# Side-chain replacements in a nanobody against a Vibrio YqcC-like protein

The target was a YqcC-like domain-containing protein from Vibrio. Its site combined largely hydrophobic helical surfaces with neighbouring loops.

Target sequence: MSRTLQLHCVLQQLEAELRRCQLWQSQPPSAQALSSQEPFAIDTLAPHEWLQWVFMPRMLALIEAEAPLPRGFALTPYFEEVWKDTPSHQPLLVLVMDIDRVCA

Starting nanobody (VHH) sequence: QVQLQESGGGLVQPGGSLRLSCAASGFTVSDYSMSWVRQAPGEGREWVSGIMTELGIVDYADSVKGRFTIARDNVKNTLYLLMDSLKSDDTAVYYCAKNGNPYELRNLETFDSWGQGTQVTVSS

All structures and outcomes were computed rather than measured, and real binding may differ. Numbering is sequential along each chain, not by an antibody scheme.

The starting binder met the target through its CDR2 and CDR3 loops, while framework residues Arg72 and Asn74 hydrogen-bonded to target Gln37. Each mutant carried one replacement in the binder and was compared with the running best.

## CDR2 and CDR3 around target Pro70 and Phe73

Asp59Phe replaced a CDR2 aspartate that only grazed target Gly72, Phe73 and Ala74. For this mutant, predicted binding was higher, and it became the running best. The new ring packed against Phe73 and Ala74, a nonpolar patch that probably suited it better than a carboxylate.

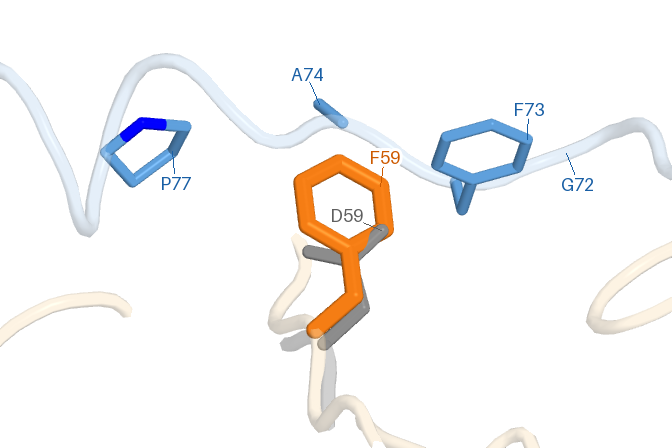
Asp59Phe, with the old side chain in gray, the new one in orange, and target Gly72, Phe73, Ala74 and Pro77 in blue. Each close-up shows one of several predicted models, with close polar atoms joined by dashes; some don't hold up in repeat predictions, and the text doesn't count them.

Met52Leu altered a CDR2 residue lying against target Pro70 and Phe73. Modelled binding deteriorated sharply, so methionine stayed. Leucine reached only Phe73, and binder Tyr103 lost its contact with target Pro68 and its backbone hydrogen bond to Arg71, although binder Leu55 gained contact with target Arg58. A branched side chain may fit poorly where flexible methionine lay.

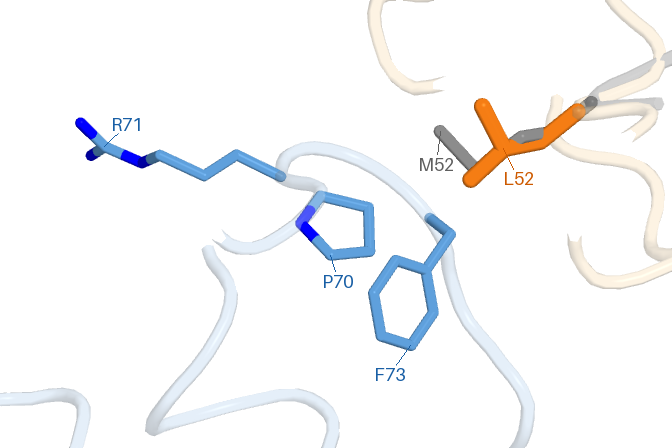
Met52Leu beside target Pro70, Arg71 and Phe73.

Tyr103Phe removed the hydroxyl from a CDR3 residue that touched target Leu62, Pro68 and Pro70 and shared a backbone hydrogen bond with Arg71. The prediction amounted to no real change in binding, and tyrosine was retained. Phenylalanine kept these contacts and added target Leu69, suggesting that the hydroxyl contributed little.

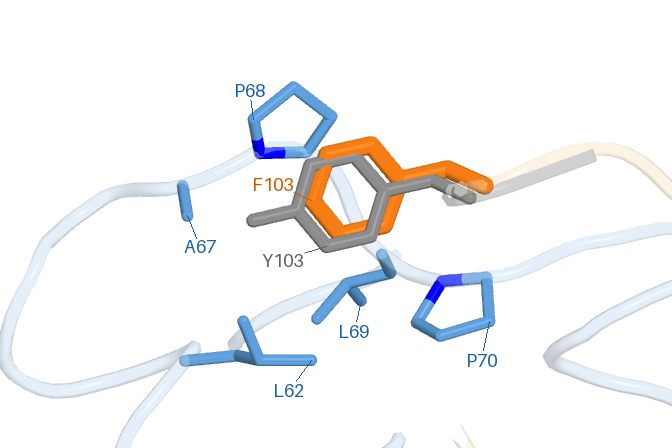
Tyr103Phe among target Leu62, Pro68, Leu69 and Pro70.

## The middle of CDR2

Leu55Ser put a small polar residue where leucine had rested on target Pro70 and Phe73. It was predicted to weaken binding greatly and was discarded. The mutant could not be placed reliably on the target, plausibly because serine left these nonpolar rings uncovered.

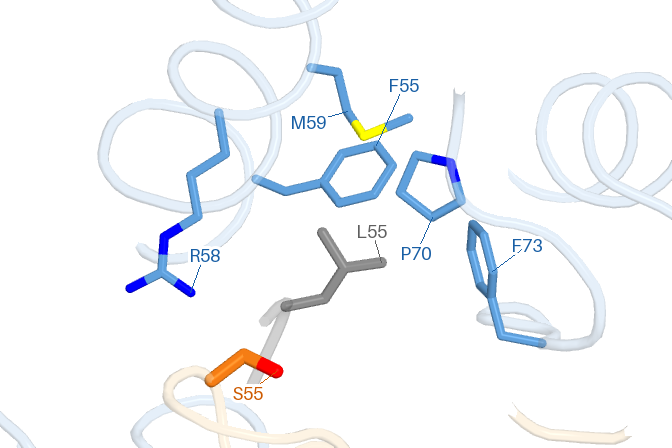
Leu55Ser laid onto the earlier pose, near target Phe55, Pro70 and Phe73.

Leu55Gly removed the same side chain from target Pro70 and Phe73 altogether. Predicted binding was much lower, and leucine stayed. Again no dependable pose emerged, which pointed to lost hydrophobic bulk as the problem shared with serine.

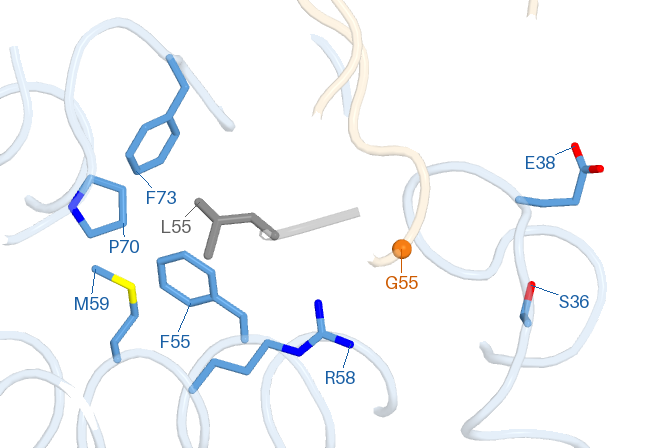
Leu55Gly laid onto the earlier pose, near target Phe55, Arg58, Pro70 and Phe73.

Ile57Thr changed a residue nestled against target Phe40, Trp50, Phe73 and Leu75. Computed binding deteriorated severely, so isoleucine was kept. The mutant's placement was uncertain. Threonine is branched like isoleucine but shorter and polar, probably a poor match for this aromatic pocket.

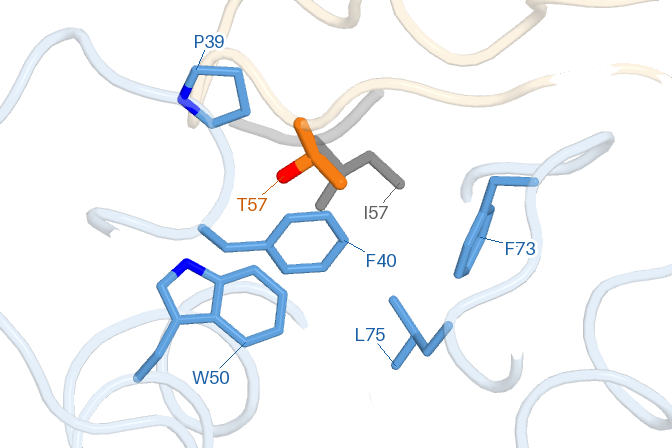
Ile57Thr laid onto the earlier pose, with target Phe40, Trp50, Phe73 and Leu75.

## Polar positions across the three loops

Ser33Asn altered a CDR1 residue with no persistent target contact. The prediction indicated a gain for binding, and the replacement was carried forward. Asparagine made no lasting contact either, and binder Tyr103 lost its packing against target Leu62. The contacts did not explain the gain.

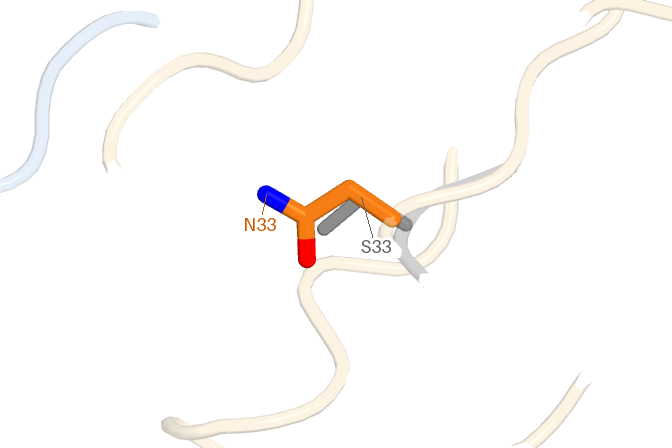
Ser33Asn, with no target residue close enough to be drawn.

Glu104Tyr replaced a CDR3 glutamate that lightly brushed target Arg71. It was predicted to weaken binding substantially and was not adopted. No reliable complex was obtained. Lost attraction to the arginine, or the bulk of the ring, may have been responsible.

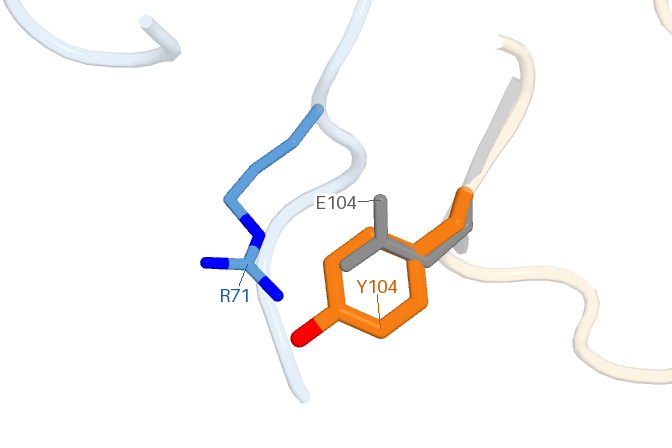
Glu104Tyr laid onto the earlier pose, beside target Arg71.

Glu54Leu removed a CDR2 glutamate that lay against target Arg58 and formed a salt bridge with it. Predicted binding was higher, and this mutant became the running best. Leu54 hydrogen-bonded to Arg58 through its backbone and packed against target Leu62 and Pro70. Burying nonpolar surface apparently outweighed the salt bridge, an interaction often worth little when exposed to water.

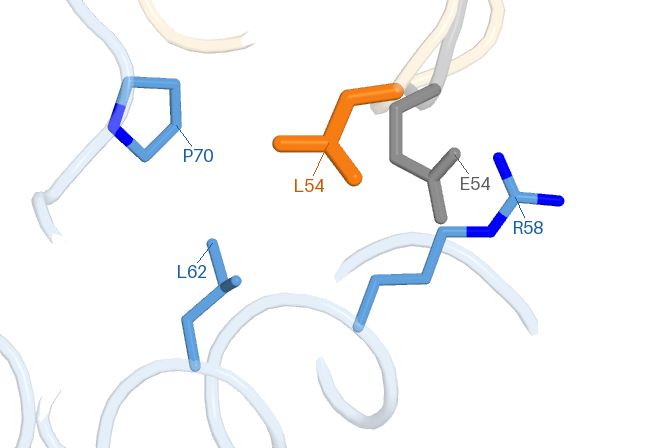
Glu54Leu with target Arg58, Leu62 and Pro70.

## Along the target loops at Gly72 and Phe40

Leu105Tyr changed a CDR3 residue that covered target Gly72 and Phe73 and made a backbone hydrogen bond with Arg71. Modelled binding deteriorated markedly, and leucine remained. The pose was too uncertain to assign contacts, but the larger, rigid ring may have prevented a close approach of the backbones.

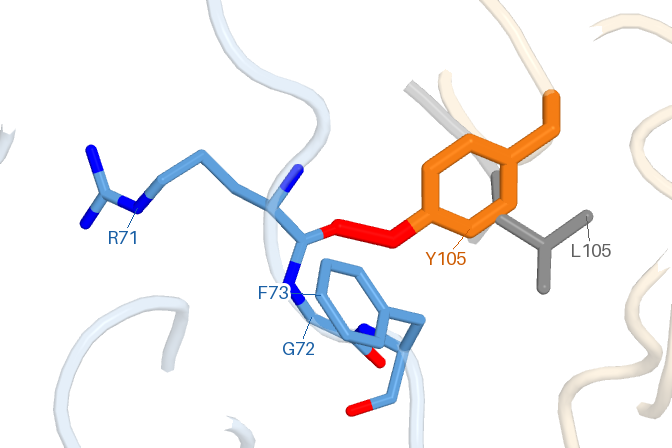
Leu105Tyr beside target Arg71, Gly72 and Phe73.

Phe59Leu exchanged the CDR2 ring that now spanned target Gly72, Phe73 and Ala74. The result was a predicted loss for binding, so phenylalanine stayed. Leucine kept Phe73 and Ala74 but not Gly72. Elsewhere, binder Leu54 lost target Leu62, binder Asn74 lost its hydrogen bond to target Gln37, and binder Tyr103 shifted from target Ala67 to Pro70. A broad ring probably covered this patch better than either leucine or aspartate.

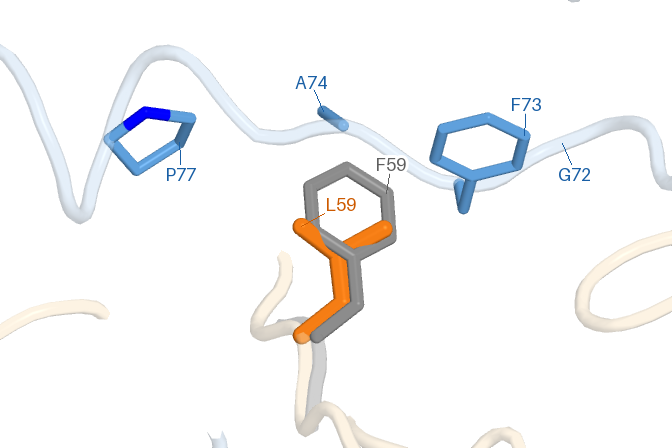
Phe59Leu with target Gly72, Phe73, Ala74 and Pro77.

Gly56Lys added a side chain to a CDR2 residue whose backbone hydrogen-bonded to that of target Phe40. It was predicted to weaken binding, and glycine was retained. The hydrogen bond survived, but lysine lay against target Arg58, where the positive charges likely repelled each other.

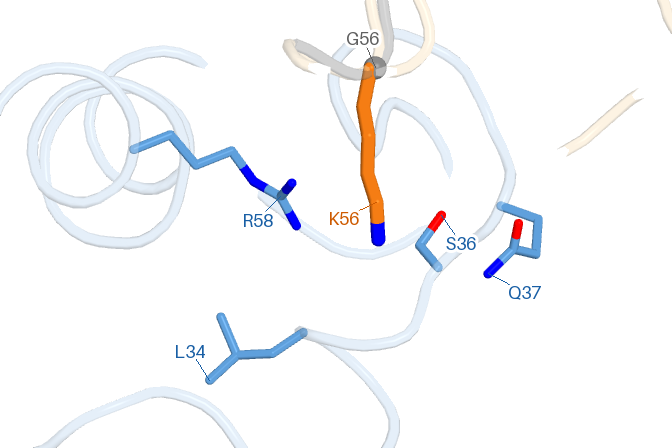
Gly56Lys near target Leu34, Ser36, Gln37 and Arg58.

## CDR3 around target Arg71

Arg106Ser shortened a residue that leaned on target Gly72. Predicted binding was steady, and the running best was unchanged. Serine still touched Gly72 and hydrogen-bonded to its backbone, while binder Leu105 lost contact with target Phe73. These effects may have cancelled.

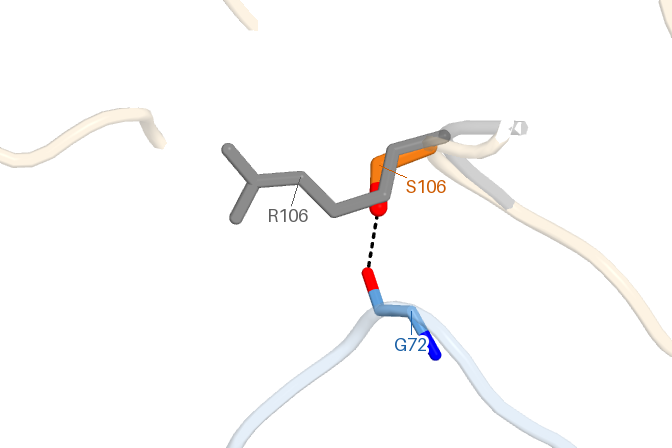
Arg106Ser beside target Gly72.

Arg106His placed a ring at the same contact with target Gly72. Computed binding deteriorated, so arginine stayed. Histidine also packed against Gly72, leaving the decline unexplained by contacts. It perhaps offered neither arginine's flexibility nor serine's hydrogen bond.

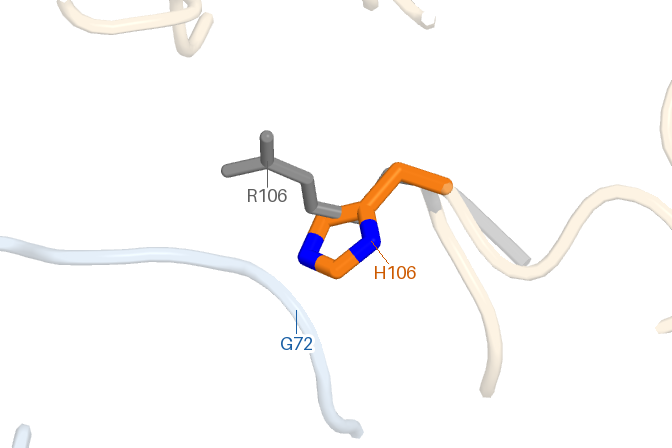
Arg106His beside target Gly72.

Glu104Trp replaced the glutamate at the fringe of target Arg71 with the largest aromatic residue. The prediction showed a large loss for binding, and glutamate was kept. As with tyrosine, no trustworthy pose resulted, consistent with either excess bulk or a missing negative charge.

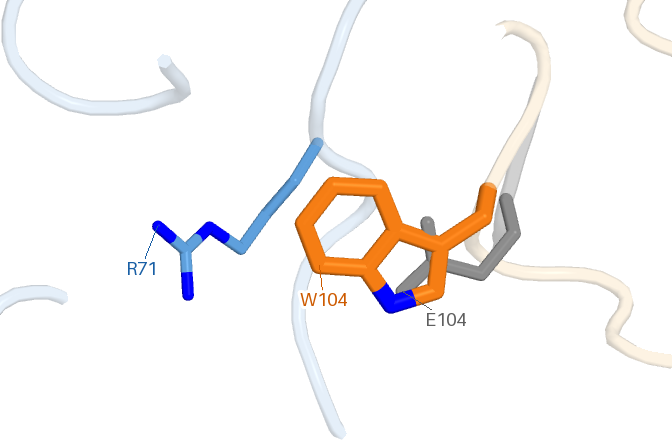
Glu104Trp beside target Arg71.

Glu104Tyr was tested again, now with binder Leu54 present, at the same glancing contact with target Arg71. It was predicted to weaken binding greatly and was discarded. Placement was again unreliable, suggesting that the CDR2 change had not relieved the constraint here.

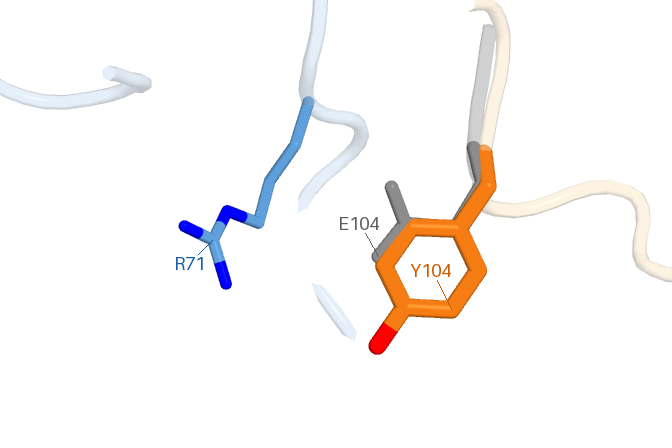
Glu104Tyr superimposed on the earlier pose, with target Arg71.

Tyr103Phe was also repeated, with tyrosine now touching target Ala67 and Pro68 and still bonded to the Arg71 backbone. Predicted binding held about level, and tyrosine remained. Phenylalanine preserved these interactions and added target Leu62, again implying a dispensable hydroxyl.

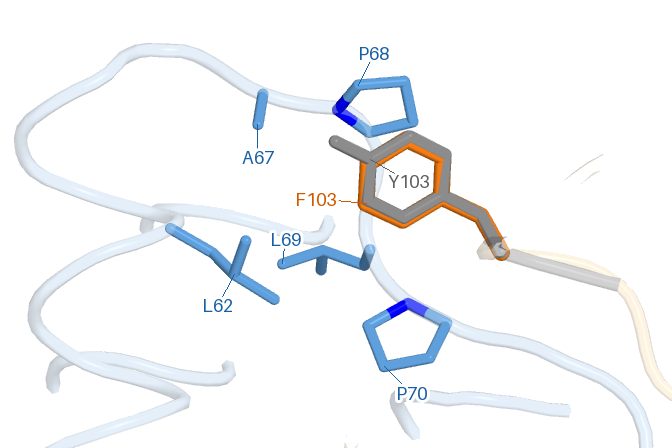
Tyr103Phe among target Leu62, Ala67, Pro68 and Pro70.

## CDR2 against the target's nonpolar rings

Met52Val shortened the side chain bridging target Pro70 and Phe73. Modelled binding deteriorated steeply, and methionine was retained. Valine held no stable target contact. Binder Lys65 picked up target Pro77, and binder Tyr103 moved from target Ala67 to Pro70. Together with the leucine mutant, this suggested that the position needed methionine's unbranched reach.

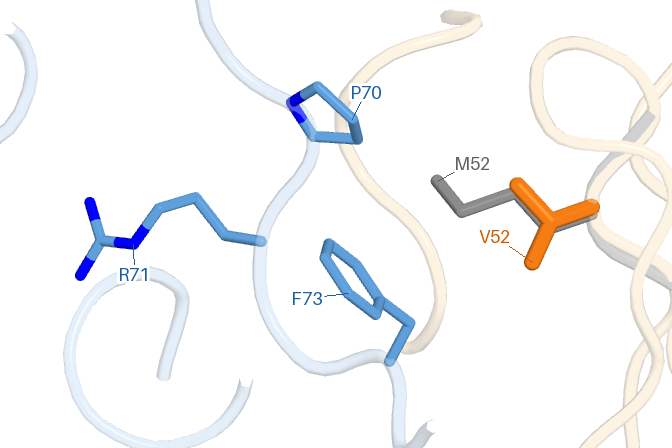
Met52Val near target Pro70, Arg71 and Phe73.

Leu55Glu introduced a charge where leucine met target Phe55, Pro70 and Phe73. The outcome was a large predicted loss for binding, and leucine stayed. The complex could not be modelled with confidence. Like serine and glycine, glutamate presumably failed to supply hydrophobic packing, and burying its charge would add a further cost.

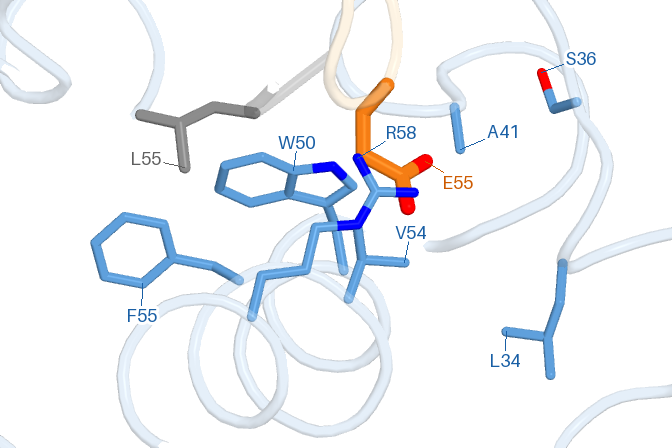
Leu55Glu laid onto the earlier pose, near target Trp50, Val54, Phe55 and Arg58.

## The interface as a whole

The best design overall combined Ser33Asn, Glu54Leu and Asp59Phe. It was predicted to bind far better than the starting nanobody, with a confidently modelled interface.

Final sequence: QVQLQESGGGLVQPGGSLRLSCAASGFTVSDYNMSWVRQAPGEGREWVSGIMTLLGIVFYADSVKGRFTIARDNVKNTLYLLMDSLKSDDTAVYYCAKNGNPYELRNLETFDSWGQGTQVTVSS

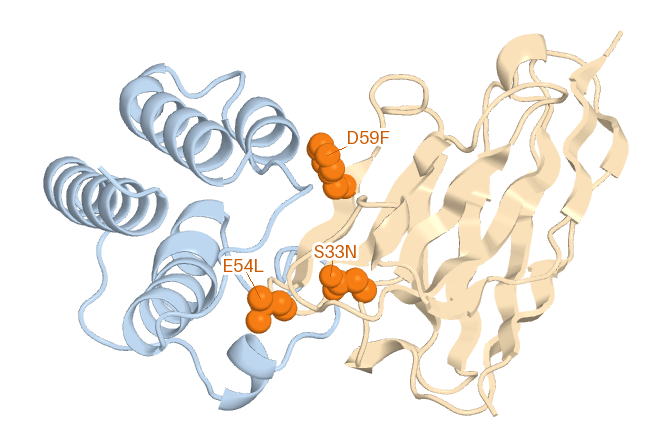
The final complex, with the target in pale blue, the binder in pale orange, and the Ser33Asn, Glu54Leu and Asp59Phe side chains as orange spheres.

The predictions favored a hydrophobic CDR2 around target Pro70 and Phe73. In the binder, this meant long, flexible Met52, leucines at 54 and 55, Ile57 against target Phe40 and Trp50, and an aromatic ring at 59. Backbone hydrogen bonds flanked this core, from binder Gly56 to target Phe40 and from binder Tyr103 and Leu105 to target Arg71. Binder position 103 accepted tyrosine or phenylalanine, 106 accepted arginine or serine, and asparagine was preferred at 33 for no evident reason.

The binder changes to avoid, according to the predictions, were small or polar residues at 55, threonine at 57, branched residues at 52, a positive charge at 56, histidine at 106, and bulky aromatics in place of Glu104 or Leu105. Added nonpolar surface was favored where it met a matching patch on the target, as at positions 54 and 59.